A tyrosine standing out from a loop is the landmark of this site. It belongs to the single-stranded DNA-binding protein from Neisseria, and the binder set against it was a 63-residue minibinder. Structures and outcomes alike were computed here, not measured: predicted interface scores decided which variant ranked above which, and no affinity was determined.

Target sequence: MPYDNTLHLMGFLGSDPEGGYFNDGTAHAKLSLAVNEKRRGRNGEQIEHTEWFSILLREKSAEFAMQYLKKGNCVSVWGSIWSRHFTDKQGSERTLYEVRGNKVKFISAKQSEVSERDTGDGGAAAYLG

Starting binder sequence: SPRLDAQLRELERLAARGDADAANRLFRRMMRTASPSERRRVVNVQQRLWREFRRRRRRAAAQ

Predicted structure:
Amino acid sequence: MPYDNTLHLMGFLGSDPEGGYFNDGTAHAKLSLAVNEKRRGRNGEQIEHTEWFSILLREKSAEFAMQYLKKGNCVSVWGSIWSRHFTDKQGSERTLYEVRGNKVKFISAKQSEVSERDTGDGGAAAYLG
Amino acid sequence: SPRLDAQLRELERLAARGDADAANRLFRRMMRTASPSERRRVVNVQQRLWREFRRRRRRAAAQ
Repeated sequence: MPYDNTLHLMGFLGSDPEGGYFNDGTAHAKLSLAVNEKRRGRNGEQIEHTEWFSILLREKSAEFAMQYLKKGNCVSVWGSIWSRHFTDKQGSERTLYEVRGNKVKFISAKQSEVSERDTGDGGAAAYLG
Repeated sequence: SPRLDAQLRELERLAARGDADAANRLFRRMMRTASPSERRRVVNVQQRLWREFRRRRRRAAAQ
């Protein structure tokens, strides 16, 4: 049976990646990704909402994130969404959705207002993190 | 093992120089050839070096 479980998210890291190595040597990392969404309200006004995603990375993408990414970076993530089920301390069943990233791409250092500059300086805002 | 000891010293040198890509390549080679008992030692060294790298990066970001 055909199926698809793919997503692409682009947004800003809310914190430095957290990660390390499992005992078998596999690298792992977790990103906190803020995706800013805009929609139209009932009266036509523009409403902004930030959706937060927890991105789990492994292997080379985790190493890349741990070495090169930091709070404020804009990144694209490709992966899939998975549910995890667990029982909390009160005995209630909970479902948590997590994104398992298989590719991460650095887009820019930080989304800060910067003056427009000549070609070659267009990424200067990337250094203001 | 003398070979493992030499590889771990090289891993530390690469990390100290900030050559993370070379360090990670060496780490992966070591994990492919290490015995199960050696893997714990190799992972422990790599995790220590990673904690040091993060500490340096946090320090640099605070300036």

The landmark is the target's Y21. Around it lie loop residues P17 to G25 and a helix carrying K60, E63, M66 and Q67. In the starting model, the binder met this surface with two helices. From helix 2, F27 packed on Y21 and G25, R28 formed a salt bridge with E63, N24 rested on E63, A20 touched Q67, and D21 hydrogen-bonded to Y68. From helix 3, Q46 and Q47 both engaged Y21, W50 packed on Y21 and M66, F53 lay on Q67, and R57 hydrogen-bonded to the backbone of M66 and L69. This was the first incumbent.

## Trial 1: Q46M

The binder's Q46, on helix 3, hydrogen-bonded to Y21 and packed against it. The substitution put methionine there.

The thing to know about Q46M is that it was predicted to leave the interaction with the target about as it was, so the incumbent stayed. M46 still packed on Y21 but made no hydrogen bond, and the bond from Q47 to the Y21 backbone also disappeared. M31 gained contact with G25. Methionine's greasy surface may have made up for the lost polar contacts.

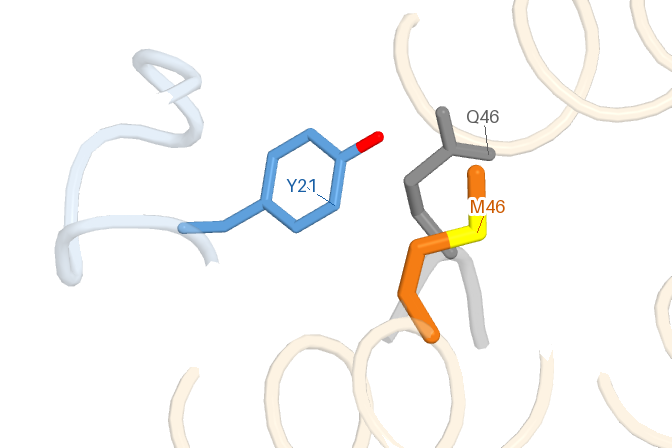
Q46M beside the target's Y21, with the old side chain in gray, the new one in orange and the target's residues in blue. Here and below, any dashes link polar atoms that lie close in one sampled model; a bond that most other predictions lack is treated as absent in the text.

## Trial 2: F27I + Q46M + W50Y + R54F

Four substitutions were made in the incumbent. F27 packed on Y21 and G25, Q46 bonded to and packed on Y21, and W50 covered Y21 and M66. R54 only grazed E18 and G19.

Regarding the target, this variant was predicted to be a worse binder than the incumbent, which was kept. The model settled on no reliable arrangement, so no new contacts can be read. Two large aromatic side chains facing Y21 had been made smaller, which may have mattered, but the four changes cannot be separated.

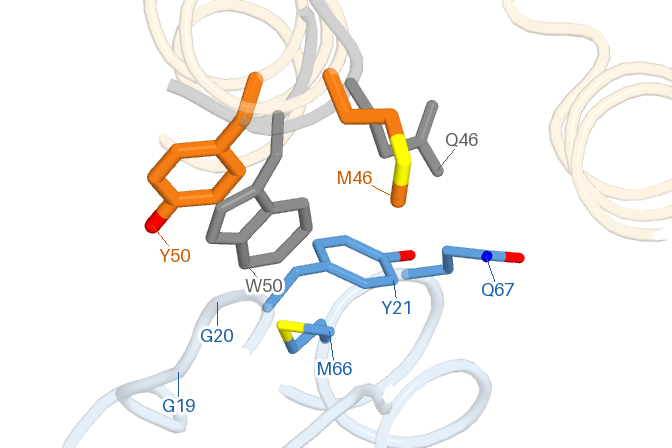
W50Y and Q46M laid onto the earlier design's pose, near the target's G19, G20, Y21, M66 and Q67.

## Trial 3: F53W

F53, farther along helix 3, packed on the target's Q67. Tryptophan replaced it in the unchanged incumbent.

For the F53W variant, binding to the target probably persisted much as before, and the incumbent stayed. W53 kept the packing on Q67 and added a hydrogen bond to that residue's backbone. M31 reached G25 and R54 reached M66, while R57 lost its bond to the L69 backbone. The gains and the loss may simply have offset each other.

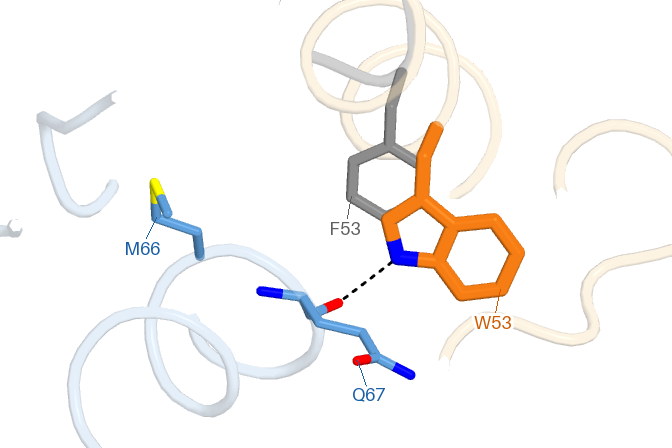
F53W beside the target's M66 and Q67.

## Trial 4: N24L + Q46W

N24 rested on E63 from helix 2, and Q46 bonded to and packed on Y21 from helix 3. Leucine and tryptophan took their places.

N24L + Q46W and its predicted consequence for complex formation: a large gain. This variant became the incumbent. L24 still packed on E63, and W46 packed on Y21 without the old hydrogen bond. Q47 now bonded to N23, V43 met G25, and R54 met M66, although A20 and F53 lost their packing on Q67 and F27 lost G25. A broad aromatic surface against Y21 is a plausible contributor, but the pair was tested only together.

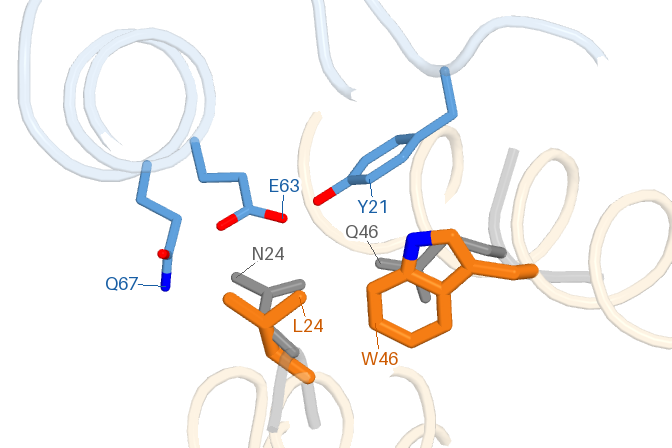
N24L and Q46W near the target's Y21, E63 and Q67.

## Trial 5: D21F + L24R + Q47L + R58W

In the new incumbent, D21 hydrogen-bonded to Q67 and Y68, L24 packed on E63, and Q47 bonded to N23 and to the backbone of Y21. R58 came only marginally near D16. All four were replaced.

The substitutions left the binder's computed hold on the target much looser than the incumbent's, and the incumbent stood. No trustworthy pose emerged. Leucine at 47 cannot form the side-chain hydrogen bonds that glutamine made, one likely cost among several possible ones.

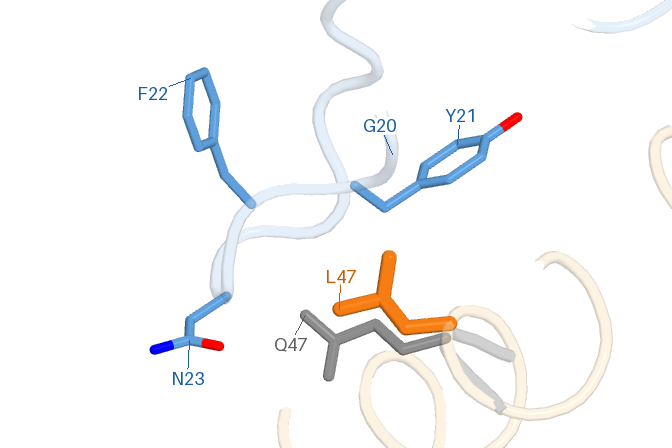
Q47L laid onto the earlier design's pose, near the target's G20, Y21, F22 and N23.

## Trial 6: L24H + R54Y

L24 packed on E63. R54 hydrogen-bonded to the backbone of P17 and G19 and packed on M66. Histidine and tyrosine were substituted.

The thing to know about L24H + R54Y is that it was predicted to weaken the interaction with the target greatly, so the incumbent remained. H24 formed a hydrogen bond with E63, and Y54 packed on M66 and Q67, but the whole pose shifted. W46 gained a bond to Y21, while D21 lost Q67 and Q47 lost N23. The new polar contact with E63 evidently did not compensate in the model; which substitution did the harm is unresolved.

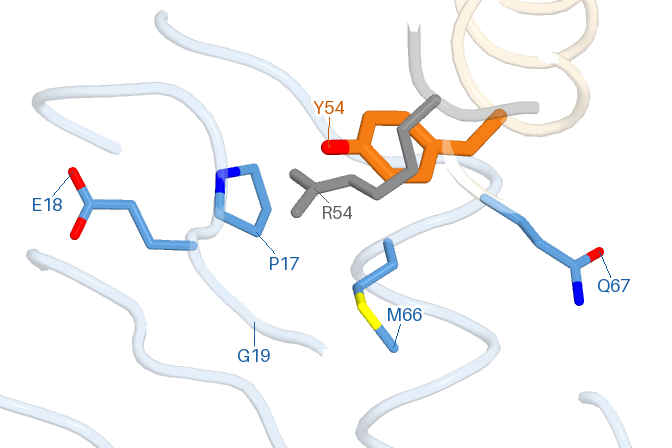
R54Y near the target's P17, E18, G19, M66 and Q67.

## Trial 7: L24I

This variant changed only L24, which packed on E63, to isoleucine.

Regarding the target, the L24I variant was predicted to be a better binder than the incumbent, and it took over that role. I24 packed on E63 just as leucine had, and no other contact changed. The listed contacts therefore do not explain the gain; the different branching of the side chain may have suited the spot.

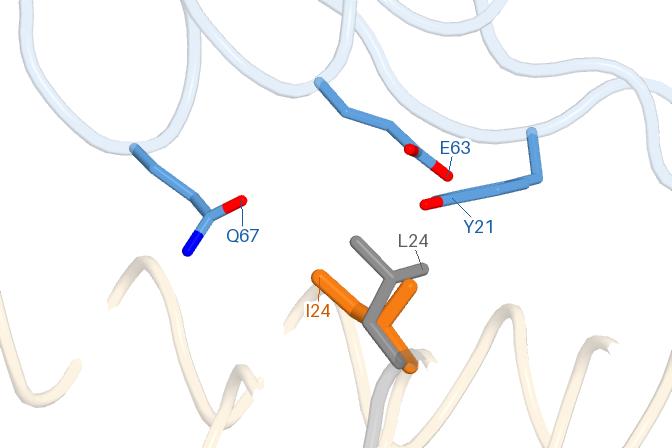
L24I near the target's Y21, E63 and Q67.

## Trial 8: A20S + D21S + I24T + W46Y

A20 lightly brushed Q67, D21 hydrogen-bonded to it, I24 packed on E63, and W46 packed on Y21. Serine went in at 20 and 21, threonine at 24 and tyrosine at 46.

For this variant, binding to the target probably deteriorated sharply, and the incumbent was retained. The model gave no dependable placement of the new side chains. Losing hydrophobic surface at 24 and aromatic surface at 46 could both have contributed, but the test does not divide the blame.

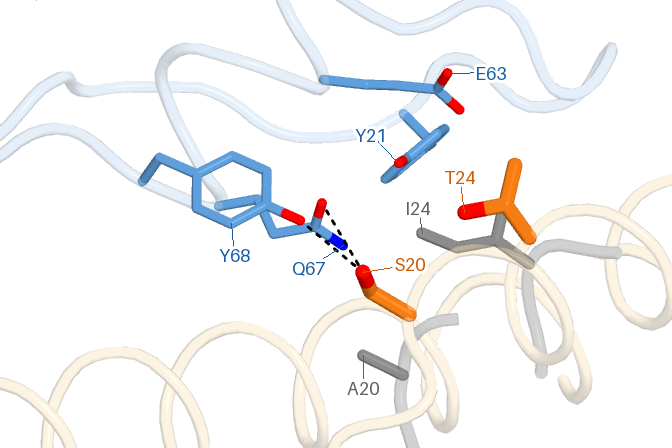
I24T and A20S near the target's Y21, E63, Q67 and Y68.

## Trial 9: A20R + R57L

A20 brushed Q67, while R57 hydrogen-bonded to the Q67 backbone and packed on the same residue. They became arginine and leucine.

A20R + R57L and its predicted consequence for complex formation: a large loss. The incumbent stayed. R20 packed on Q67, but L57 held no lasting contact with the target, and D21 lost its bond to Q67. Leucine's side chain cannot hydrogen-bond, which fits the lost contact at 57, though A20R may have played a part.

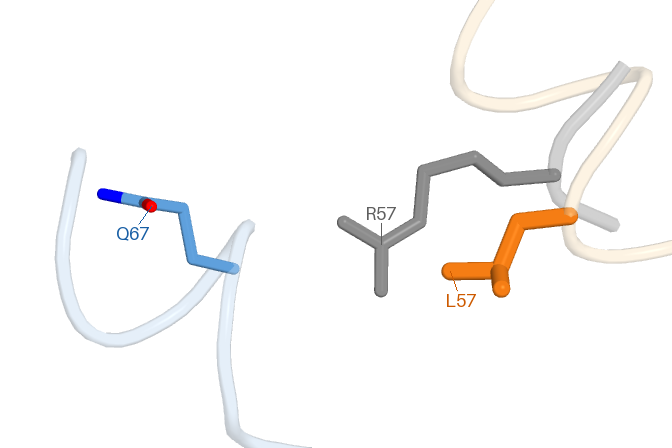
R57L beside the target's Q67.

## Trial 10: A20I + R39K + R54M + R59A

A20 brushed Q67, and R54 bonded to the P17 backbone while packing on M66. R39 and R59 had no steady contact with the target. All four were changed.

The substitutions left the binder's predicted hold on the target tighter than the incumbent's, and this variant became the incumbent. I20 still only brushed Q67, and M54 packed on M66 without the P17 bond. R58 now bonded to the P17 backbone and R28 packed on K60, while D21 lost its bond to Q67. Methionine against methionine is a good hydrophobic match, but the gain belongs to the group.

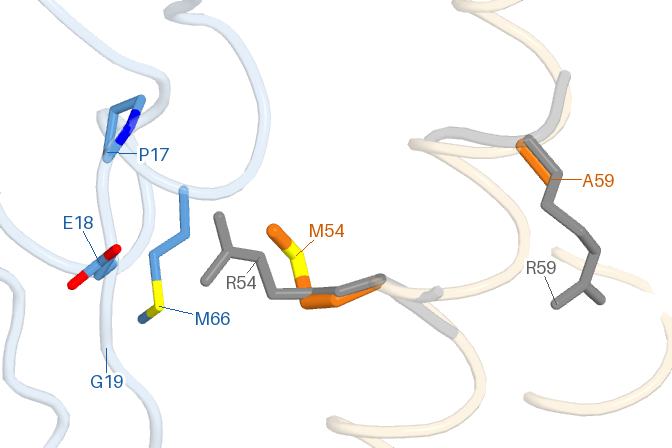
R54M and R59A near the target's P17, E18, G19 and M66.

## Trial 11: D21S

D21 now had only faint contact with Q67 and Y68. Serine replaced it.

The thing to know about D21S is that it was predicted to leave the interaction with the target essentially alone; the incumbent was kept. S21 made the same faint contacts, and R58 lost its bond to the P17 backbone. With so little touching at 21, the charge there probably counted for little.

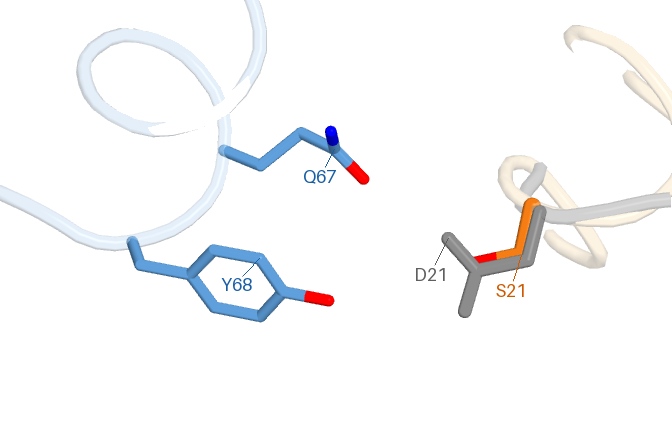
D21S beside the target's Q67 and Y68.

## Trial 12: R57Y

R57 hydrogen-bonded to the Q67 backbone and packed on Q67. Tyrosine was substituted alone.

Regarding the target, the R57Y variant was predicted to be a worse binder than the incumbent, which stood. Y57 made the same kinds of contact with Q67, so the contacts do not account for the drop. Loss of arginine's positive charge is one possibility.

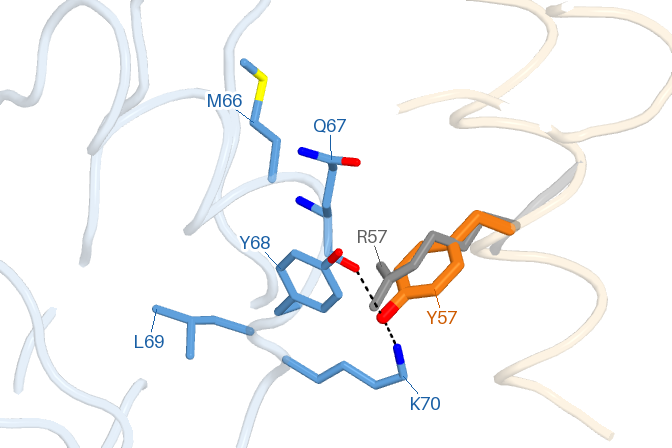
R57Y near the target's M66, Q67, Y68, L69 and K70.

## Trial 13: I24N + V43T + W46F + M54R

I24 packed on E63, V43 on N23 and G25, W46 on Y21, and M54 on M66. Each was replaced.

For this variant, binding to the target probably deteriorated sharply, and the incumbent remained. No arrangement could be relied on. Three of the changes introduced more polar side chains and the fourth a smaller aromatic, so reduced hydrophobic packing is a reasonable suspicion.

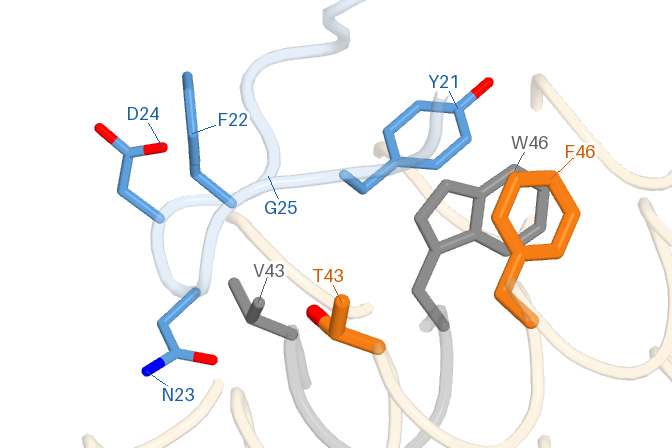
V43T and W46F near the target's Y21, F22, N23, D24 and G25.

## Trial 14: Q47N + W50M

Q47 bonded to N23 and the Y21 backbone, and W50 packed on Y21, M66 and Q67. Asparagine and methionine replaced them.

Q47N + W50M and its predicted consequence for complex formation: a loss. The incumbent stayed. N47 kept the Y21 backbone bond but not the one to N23, and M50 packed only on M66. New contacts from M31, V43 and R58 did not offset this. The shorter amide and the missing aromatic ring may each have cost something.

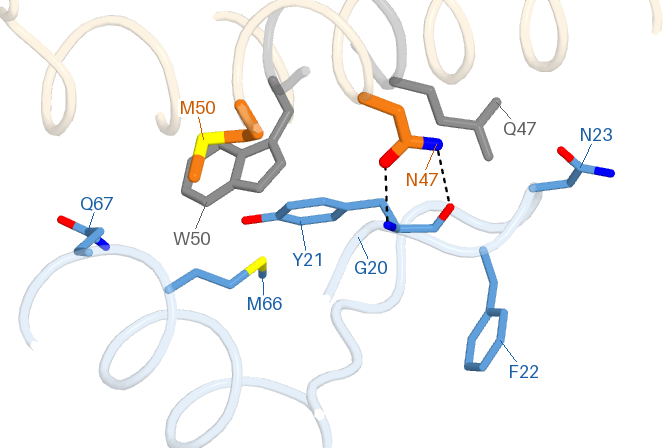
W50M and Q47N near the target's G20, Y21, F22, N23, M66 and Q67.

## Trial 15: I24P + M54R

I24 packed on E63 and M54 on M66. Proline and arginine were substituted.

The pair left the binder's computed hold on the target much looser than the incumbent's, and the incumbent was kept. P24 barely reached E63 and Q67. R54 regained a bond to the P17 backbone and still packed on M66, but R28 lost K60 and R58 lost P17. Proline fits poorly within a helix, which may explain much of the damage.

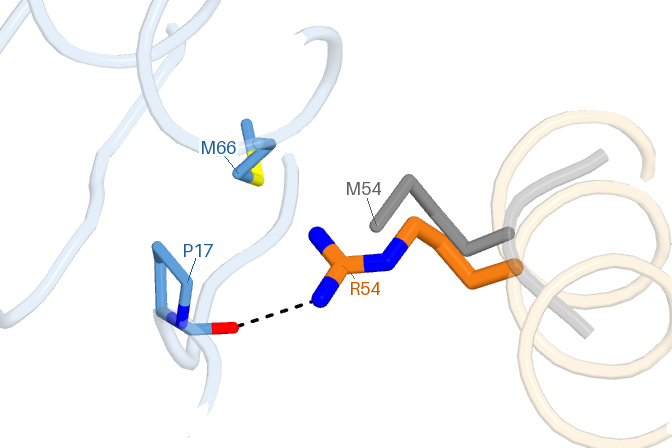
M54R beside the target's P17 and M66.

## Trial 16: I24L + R28P + M31R + R57Q

I24 packed on E63. R28 formed a salt bridge with E63 and packed on K60 despite their like charges. M31 grazed D24 and G25, and R57 bonded to and packed on Q67.

The thing to know about this variant is that it was predicted to weaken the interaction with the target greatly; the incumbent held. The pose shifted. L24 moved to M66, P28 only packed on E63, R31 bonded to the D24 backbone, and Q57 lost steady contact. Q47 lost both its hydrogen bonds. Replacing R28 removed the positive charge opposite E63, a likely cost, though not one isolated here.

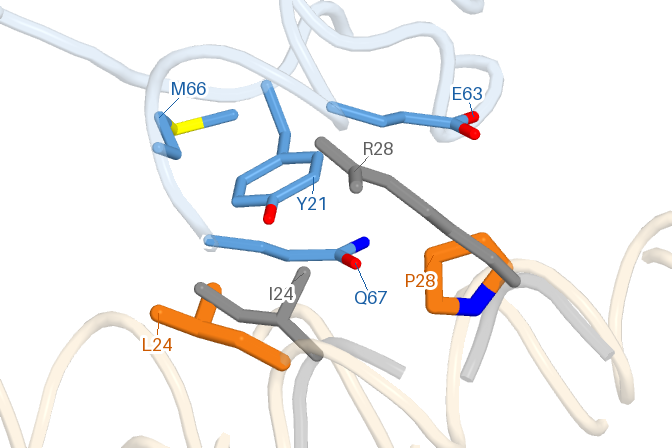
I24L and R28P, with the old binder laid onto the new pose, near the target's Y21, E63, M66 and Q67.

## The final design

The overall best was the A20I + R39K + R54M + R59A variant, which also carried I24 and W46. It was predicted to be far better than the starting design, with a confident interface.

Final binder sequence: SPRLDAQLRELERLAARGDIDAAIRLFRRMMRTASPSEKRRVVNVWQRLWREFMRRRRAAAAQ

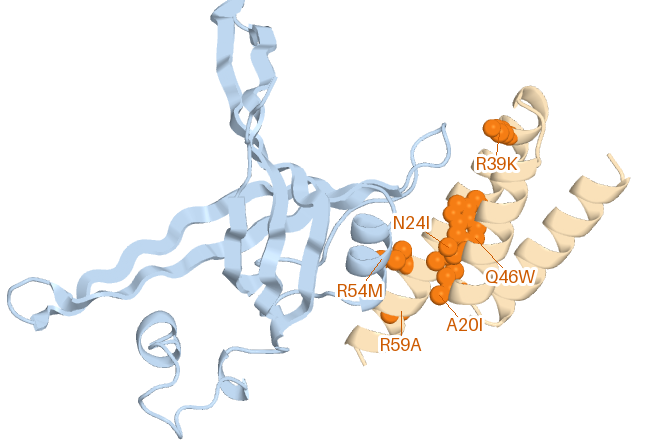
The whole final complex, with the target in pale blue, the binder in pale orange and the side chains that differ from the start as orange spheres.

## What this target wants from a binder

The predictions favor a broad aromatic surface around the target's Y21. Tryptophan at 46 and 50, with F27 alongside, supplied it; smaller replacements appeared only in variants that did no better, mostly in combinations. Q47 suits the loop beside them, where its side chain can hydrogen-bond to N23 and the Y21 backbone. Both replacements tried there came with losses.

Facing E63, position 24 favors isoleucine, the one choice there supported by a direct comparison, with leucine next. Polar residues and proline at 24 appeared only in losing combinations. R28 offers the charge that E63 calls for, and keeping it looks prudent.

Near M66 and Q67, the predictions favor methionine at 54 and arginine at 57. The case for M54 rests on grouped changes, while R57 has a single substitution behind it. Position 53 accepted either phenylalanine or tryptophan, and position 21 tolerated serine. The main things to avoid are shrinking the aromatics around Y21, giving up the side-chain hydrogen bonds of Q47 and R57, and putting proline into helix 2.